Researcher: The target is a Clan AA aspartic protease from unclassified Deltaproteobacteria.

Target sequence: MVEMDGYVDRSTLTPFVRLKLISAMDEEIELSAIIDTGYNGEVILSENKIQEMGLEFLGTIDTELADGKIVELDLFRGRIKWFGRIQEVAVGASRSEDTLLGTLLLADCELDINFKDGWAKIEQLVSKT

Starting minibinder: MKKIEEIFYEDYKIEKERDKEDIIEFEIVFKGKELRIAIPLNLINSSKESYNVLFRQIYRQLERKFGTEEAIKILKFIIKQLQ

Structure prediction before any mutation:
């Protein structure tokens, strides 16, 4: 699998993709994740969702918000289904109920967003050598 | 934490009573920029997967703050302190 299809919520101009996560109890959960090129990690989940999923705490690191404000980000161990594979990811904790997909998870991907037509596409790129 | 003038020096603290867990903190200061990282000491004996997930994020933040060359040097220093 090389491609994932997403969408743009035209009323909010917010791009989404459906993200499949796996809890510490091996339970599959599917959420709409905001494709957030301003988040430089892998995944953000709400504190409540992290607790419900039983995710393992890994540590805390400073991160910079879009307005330049520095905040502490608590990181948890998560698993997602990503292009046909289960992948271990860092999950940052948020007080918001929004789920975010960040650029570290997109590092080897091409992201195409058409806000006018309301679609998004994530293509996993293979190295050319 | 470490001296401002040397890239391989990072300040760190060990807090034995934070939520009754021992934590090692790194405060990295270089050329007027700073980054703080807190790692629970019980992670040192954790699985490779937990370790790799955390250090991938640490590397990403170090790279954004200090650039690729310094991020690699600082990450190697952090890893050595945990061994």
């Amino acid at each position: 699998m090389v491609e994932m299809d997403g969408y743009v919520d035209r009323s909010t101009l917010t791009p989404f993709v459906r993200l499949k996560l796996i809890s510490a109890m091996d339970e599959e959960i599917e959420l709409s994740a905001i494709i957030d090129t301003g988040y430089n990690g892998e995944v953000i989940l709400s504190e409540n969702k992290i607790q419900e999923m039983g995710l393992e705490f890994l540590g805390t690191i400073d991160t910079e918000l879009a307005d330049g404000k520095i905040v502490e980000l608590d990181l948890f161990r998560g698993r997602i289904k990503w292009f046909g594979r289960i992948q271990e990811v860092a999950v940052g904790a948020s007080r918001s109920e929004d789920t975010l997909l960040g650029t570290l998870l997109l590092a080897d991907c091409e992201l195409d967003i058409n806000f006018k037509d309301g679609w998004a596409k994530i293509e996993q790129l293979v190295s050319k050598t | 934490m470490k001296k401002i003038e040397e890239i391989f020096y990072e300040d760190y603290k060990i807090e034995k009573e934070r939520d009754k867990e021992d934590i090692i903190e790194f405060e990295i200061v270089f050329k007027g920029k700073e980054l703080r990282i807190a790692i629970p000491l019980n992670l040192i004996n954790s699985s490779k997967e937990s370790y790799n997930v955390l250090f991938r994020q640490i590397y990403r933040q170090l790279e954004r703050k200090f650039g690729t060359e310094e991020a690699i040097k600082i990450l190697k220093f952090i890893i050595k302190q945990l061994q």

Modeller: All structures and outcomes here are computed predictions, and none has been tested experimentally.

Researcher: What does p.Ala38Ser + p.Arg60His do to the binder?

Modeller: The modelled interface improves, making this variant the incumbent. Ser38, on the binder's third strand, keeps alanine's backbone pairing with target Thr60. On the second helix, His60 still hydrogen-bonds to the target's Asn40 backbone and rests against its Leu104, but lacks arginine's bond to Thr103. These contacts don't explain the gain, and neither substitution is isolated.

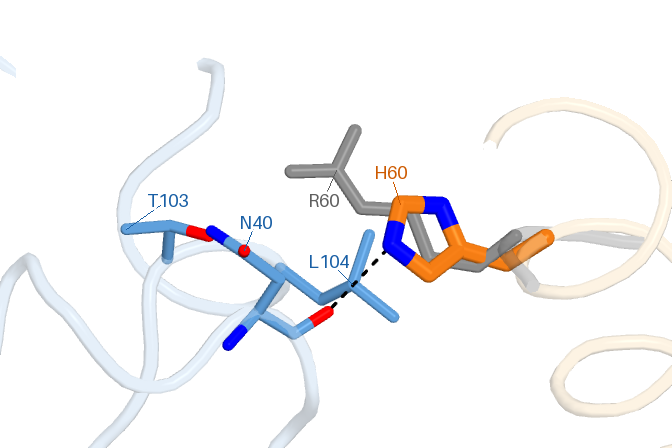
Binder p.Arg60His near target Asn40, Thr103 and Leu104, with the old side chain gray, the new one orange and target residues blue. Throughout, dashed lines are the polar contacts of just the one model drawn; some don't hold up in repeat predictions, and the text doesn't count them.

Researcher: And p.Leu43Met + p.Gln57Leu?

Modeller: It ranks about the same, so the incumbent stays. Met43, in the binder's first helix, covers target Leu58 as leucine does. Leu57, in the second, keeps glutamine's packing against target Leu75 and Ala90 but cannot hydrogen-bond to Glu42. That bond may be dispensable, or its loss offset elsewhere.

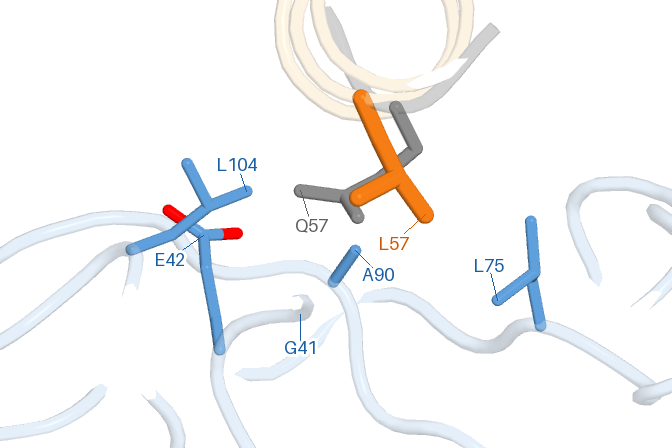
Binder p.Gln57Leu with target Glu42, Leu75 and Ala90.

Researcher: What about p.Arg36Asn + p.Ser47Thr + p.Ser50Ala + p.Ile58Val?

Modeller: The modelled interface deteriorates sharply, and the pose shifts. Binder Asn36 keeps the strand pairing with target Asp62 but gives up a salt bridge to Glu72, while Thr47 preserves a bond to target Arg77. On the binder's second helix, Ala50 has no hydroxyl for target Glu56 and Arg77, and the shorter Val58 hardly reaches target Ile61. Any of these losses could contribute.

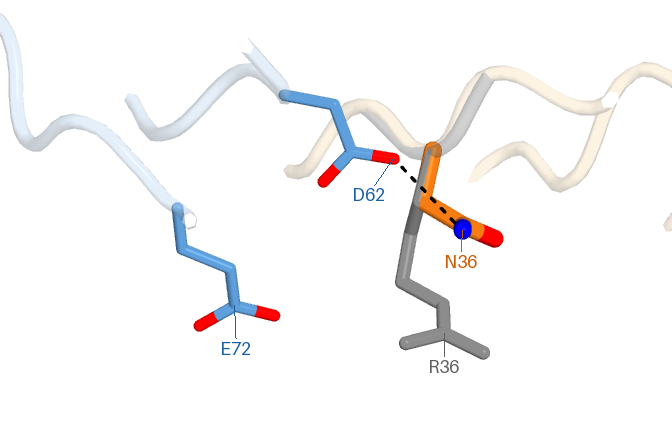
Binder p.Arg36Asn with target Asp62 and Glu72.

Researcher: How does p.Leu35Glu + p.Pro40Thr + p.Ser47Asp + p.Val53Lys fare?

Modeller: Far worse, with no reliable placement of the binder. In the incumbent, Val53 sits against target Leu58, Val89 and Ala90, a greasy patch that probably disfavors lysine's charge. Glu35 also puts an acid where leucine touches target Asp62. The other substitutions alter residues contacting target Phe57 and Arg77, so the cause stays uncertain.

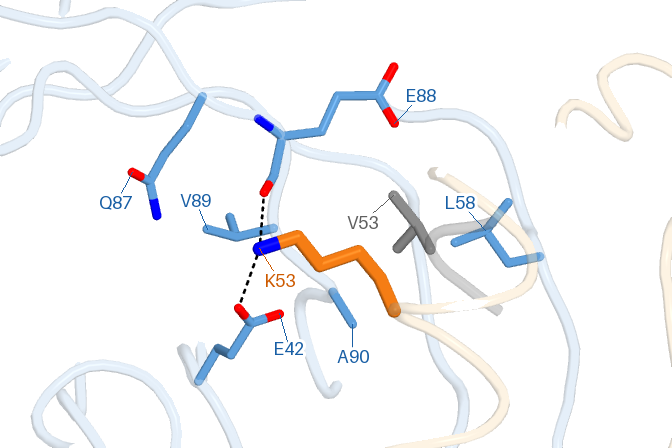
Binder p.Val53Lys with target Leu58, Glu88, Val89 and Ala90.

Researcher: What happens with p.Gln57Tyr alone?

Modeller: The modelled interaction gets stronger, and this becomes the incumbent. Binder Tyr57 gives up glutamine's bond to target Glu42, keeps the packing on Leu75 and Ala90, and extends to Gly41, Ile61 and Leu104. The broad ring seems to fill a largely nonpolar hollow that glutamine and leucine only partly occupy.

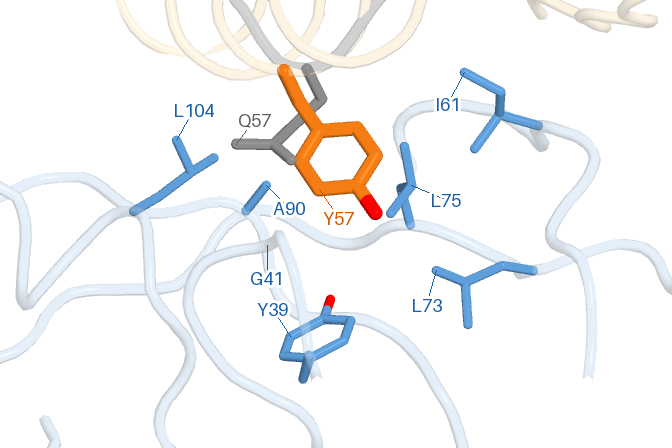
Binder p.Gln57Tyr among target Gly41, Ile61, Leu75, Ala90 and Leu104.

Researcher: And p.Val29Phe + p.Ser50Asn?

Modeller: This variant ranks worse. Binder Asn50 keeps serine's bonds to target Glu56 and Arg77 and adds packing on Leu58, though binder Ser46 loses its bond to Glu56. Position 29, on the binder's second strand, has no lasting target contact with either residue. Phenylalanine might strain the binder's fold, but the contacts don't settle the cause.

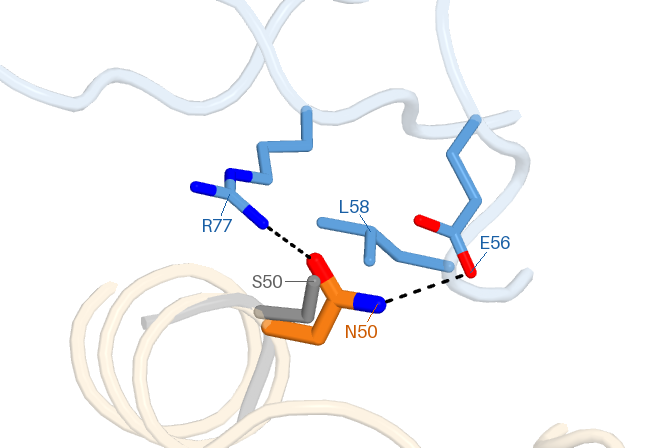
Binder p.Ser50Asn with target Glu56, Leu58 and Arg77.

Researcher: What comes of p.Arg36Tyr + p.Ser38Thr + p.Pro40Met + p.Val53Trp?

Modeller: The modelled interaction gets much weaker. Along the binder's strand, Tyr36 and Thr38 keep their backbone pairing, and Met40 adds a backbone bond to target Leu58. Trp53 retains valine's partners, reaches target Arg77 and hydrogen-bonds to Glu88. These added contacts don't account for the drop, although tryptophan may be too bulky for valine's place.

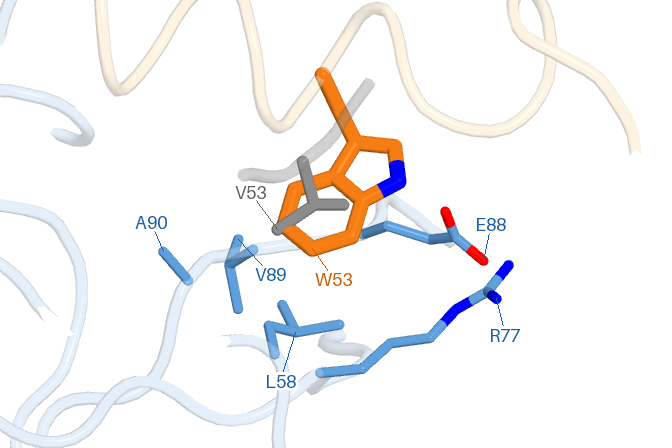
Binder p.Val53Trp with target Leu58, Arg77, Glu88 and Ala90.

Researcher: What about p.Glu5Lys?

Modeller: The ranking is essentially unchanged. Neither side chain at this binder loop position holds a contact with the target, which probably explains why reversing the charge matters little.

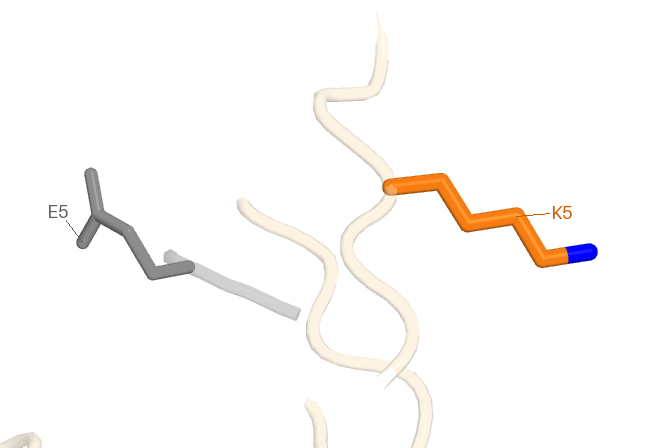
Binder p.Glu5Lys, with the old binder laid onto the new pose and no target residue close enough to draw.

Researcher: And p.Leu35Met?

Modeller: The modelled interface holds level, and leucine stays. On the binder's third strand, Leu35 touches target Ile61 and Asp62, whereas methionine touches only Ile61. Either nonpolar side chain appears adequate.

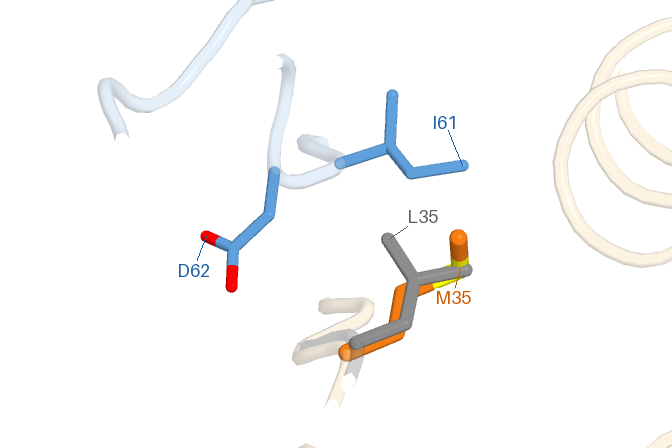
Binder p.Leu35Met with target Ile61 and Asp62.

Researcher: How about p.Ser47Gln + p.Ser50Tyr + p.Leu54Lys + p.Tyr57Met?

Modeller: The modelled interface deteriorates severely. Binder Gln47 and Tyr50 lose the serines' hydrogen bonds to target Arg77, and Tyr50 also loses Glu56. Met57 falls short of target Ile61 and Leu104. Lys54 finds backbone bonds on the target's strand but brings charge against its Leu58. Both the polar anchoring and the nonpolar packing plausibly suffer.

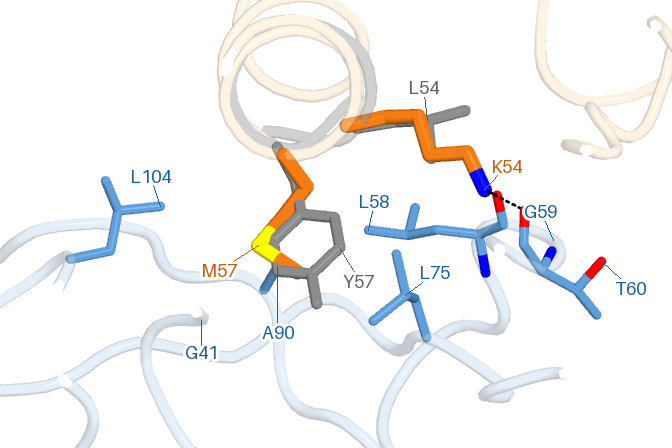
Binder p.Tyr57Met + p.Leu54Lys with target Leu58, Thr60, Leu75, Ala90 and Leu104.

Researcher: What does p.Arg18Lys + p.Arg36Gln + p.Ile37Val + p.Ile58Asn give?

Modeller: It ranks far worse, and no dependable pose emerges. In the incumbent, Arg18 has no stable target contact, Arg36 pairs with target Asp62, Ile37 lies against target Ile61, and Ile58 just grazes it. Shrinking one isoleucine and making the other polar may undermine that packing or the binder's own core.

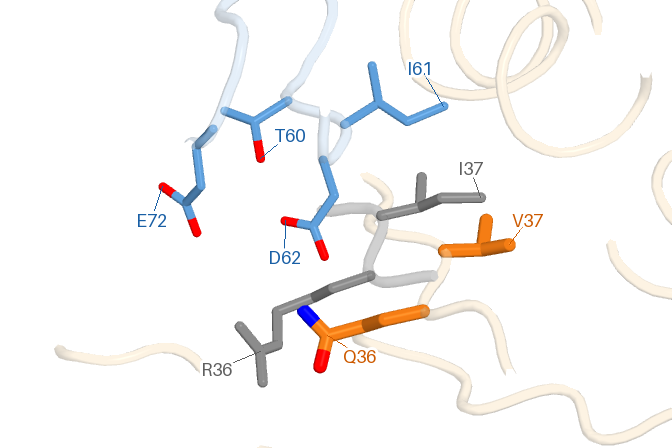
Binder p.Arg36Gln + p.Ile37Val laid onto the earlier pose, with target Thr60, Ile61, Asp62 and Glu72.

Researcher: And p.Pro40Lys + p.Leu43Ala + p.Ser50Asn + p.Leu75Ile?

Modeller: The modelled interface improves, and all four substitutions pass into the incumbent. Unlike proline, binder Lys40 has a backbone NH, and it extends the strand pairing to target Leu58 while still touching Phe57. Ala43 keeps contact with target Leu58, and Asn50 packs there while bonding to Glu56 and Arg77. Binder Ile75 lies outside the interface, and Tyr57 gains a bond to target Tyr39. No substitution earns sole credit, since Asn50 and that backbone bond each also appear in a poorer variant.

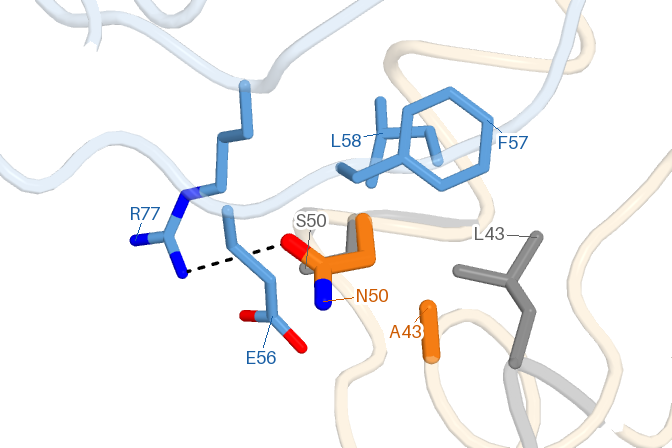
Binder p.Ser50Asn + p.Leu43Ala with target Glu56, Phe57, Leu58 and Arg77.

Researcher: What about p.Arg36Thr + p.Ser38Leu + p.Lys40Asp + p.Ala43Asn?

Modeller: The modelled interaction gets weaker, although the binder's strand stays paired at positions 36, 38 and 40. Leu38 trades serine's additional hydrogen bonds to target Thr60 for packing, and Asn43 leaves target Leu58 for Glu56 and Phe57. Asp40 also adds negative charge near an acidic stretch of the target. Side chains thus seem to matter even with the pairing intact.

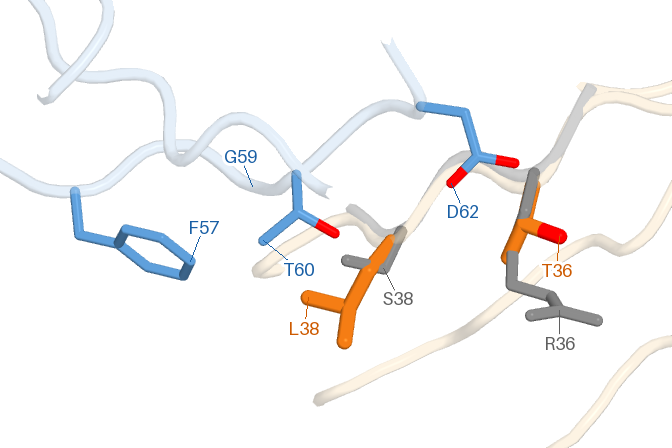
Binder p.Ser38Leu + p.Arg36Thr with target Phe57, Thr60 and Asp62.

Researcher: What if the starting residues return, with p.Lys40Pro + p.Ala43Leu + p.Tyr57Gln + p.His60Arg?

Modeller: That variant ranks much worse. Binder Pro40 loses the backbone bond to target Leu58, and Leu43 makes little contact. Gln57 no longer reaches target Tyr39, Gly41 or Ile61. Arg60 recovers bonds to target Asn40 and Thr103, evidently without compensating. Given tyrosine's benefit on its own, its removal is probably part of the cost.

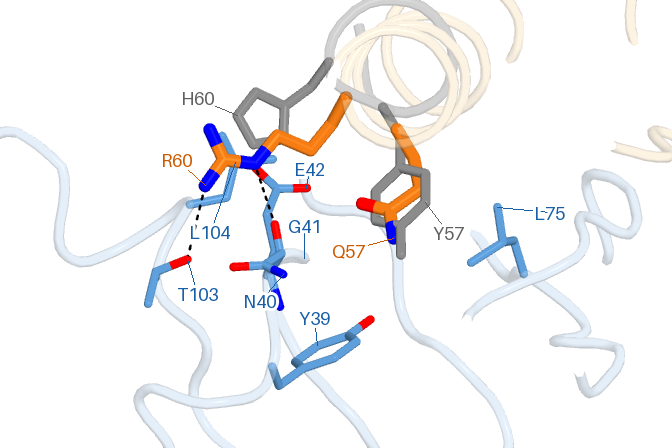
Binder p.Tyr57Gln + p.His60Arg with target Tyr39, Asn40, Leu75 and Thr103.

Researcher: And p.Asp11Asn?

Modeller: The modelled interaction is much the same, so aspartate remains. This binder loop residue has no steady partner on the target, whether charged or neutral.

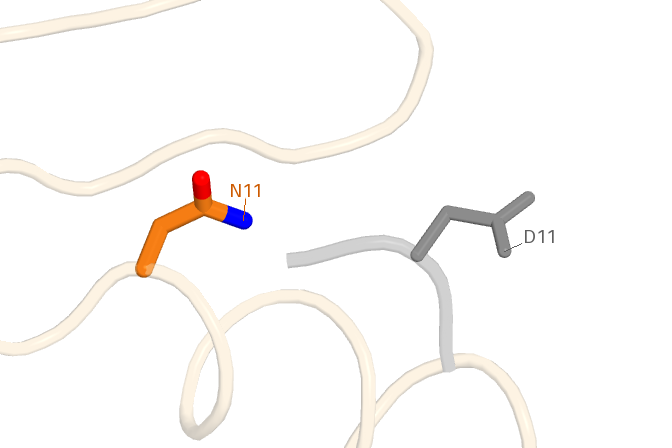
Binder p.Asp11Asn, with the old binder laid onto the new pose and no target residue near enough to show.

Researcher: How does p.Glu49Tyr + p.Ile58Arg do?

Modeller: The modelled interface deteriorates drastically, leaving no credible pose. In the incumbent, Glu49 lies against target Arg77 and Glu88, and tyrosine would remove a charge complementary to that arginine. Binder Ile58 scarcely meets the target, yet every variant replacing it fares badly. It may support the binder's fold, though it never changes alone.

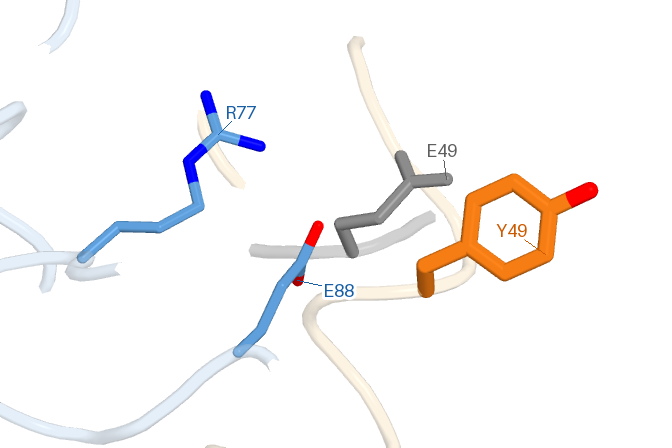
Binder p.Glu49Tyr with target Arg77 and Glu88.

Researcher: What about p.Asn50Phe?

Modeller: The modelled interaction gets far weaker. Binder Phe50 cannot make asparagine's hydrogen bonds to target Glu56 and Arg77, and it only brushes Leu58. A large nonpolar ring appears poorly suited to this charged pair.

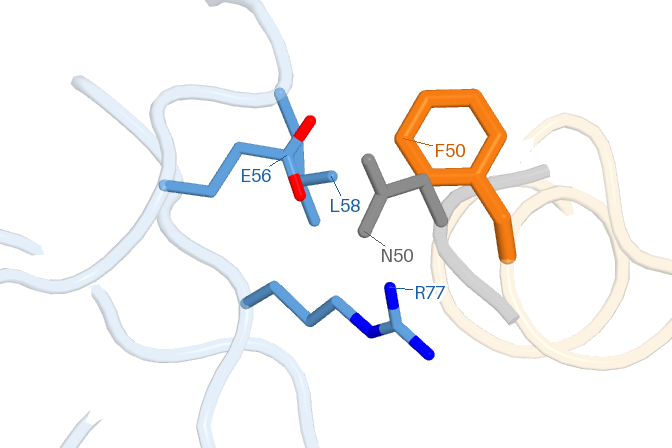
Binder p.Asn50Phe with target Glu56, Leu58 and Arg77.

Researcher: And p.Ile39Val?

Modeller: It ranks level with the incumbent, which keeps isoleucine. Both residues suit the binder's strand and only skim target Leu58 and Gly59, so the missing methyl group seems to cost little.

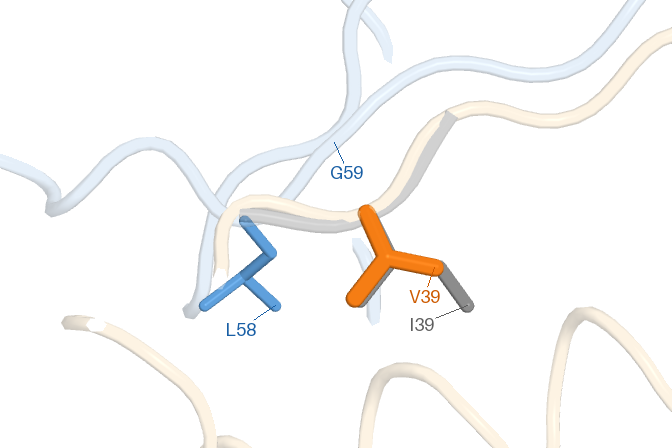
Binder p.Ile39Val with target Leu58 and Gly59.

Researcher: What does p.Asn50Gln do?

Modeller: The modelled interface deteriorates greatly. Binder Gln50 loses the bond to target Glu56 and the packing on Leu58, holding Arg77 only through a backbone hydrogen bond. Nearby, binder Glu49 and Val53 also lose contacts. The amide is the same but sits one carbon further out, suggesting that reach matters as much as polarity.

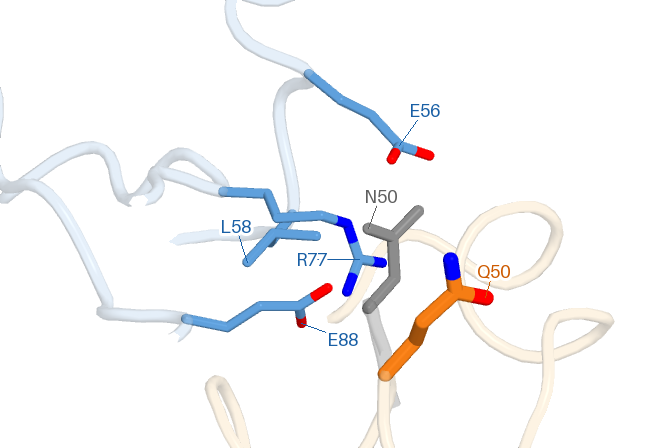
Binder p.Asn50Gln with target Glu56, Leu58, Arg77 and Glu88.

Researcher: Which design is best overall?

Modeller: The one carrying p.Ala38Ser + p.Pro40Lys + p.Leu43Ala + p.Ser50Asn + p.Gln57Tyr + p.Arg60His + p.Leu75Ile. It ranks far better than the start, and its interface is confidently predicted.

Its sequence: MKKIEEIFYEDYKIEKERDKEDIIEFEIVFKGKELRISIKLNAINSSKENYNVLFRYIYHQLERKFGTEEAIKIIKFIIKQLQ

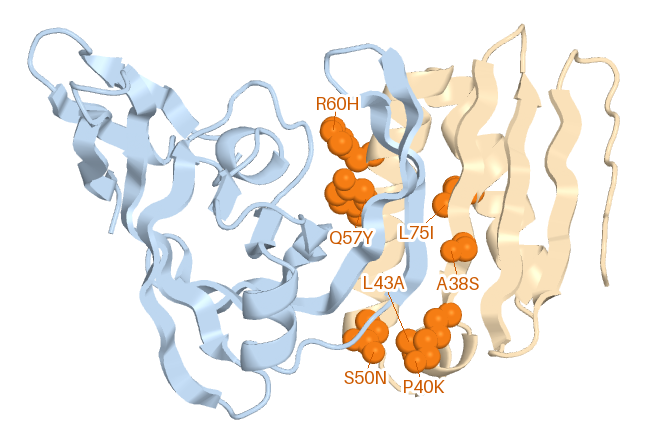
The whole final complex, with the target pale blue, the binder pale orange and side chains that differ from the start as orange spheres.

Researcher: What does this target want from a binder?

Modeller: The predictions favor a strand paired with the target's Leu58, Thr60 and Asp62 through binder positions 40, 38 and 36. The best design has a free backbone NH at 40, a small hydroxyl at 38, and nonpolar residues at 35 and 37 against target Ile61.

On the adjoining binder helix, the clearest preferences are tyrosine at 57, filling the hollow by target Ile61, Leu75 and Ala90, and a short hydrogen-bonding residue at 50, serine or asparagine, bridging target Glu56 and Arg77. Val53 and Leu54 cover target Leu58, Arg56 forms a salt bridge with target Glu42, and Gln61 and Arg64 hydrogen-bond to target Asn40.

The predictions disfavor long or aromatic side chains at binder position 50. Less certainly, because these substitutions come only in groups, they argue against bulk or charge at 53, charge at 54 and replacing binder Ile58. The tested loop substitutions away from the target, and conservative swaps at 35 and 39, offer no predicted gain.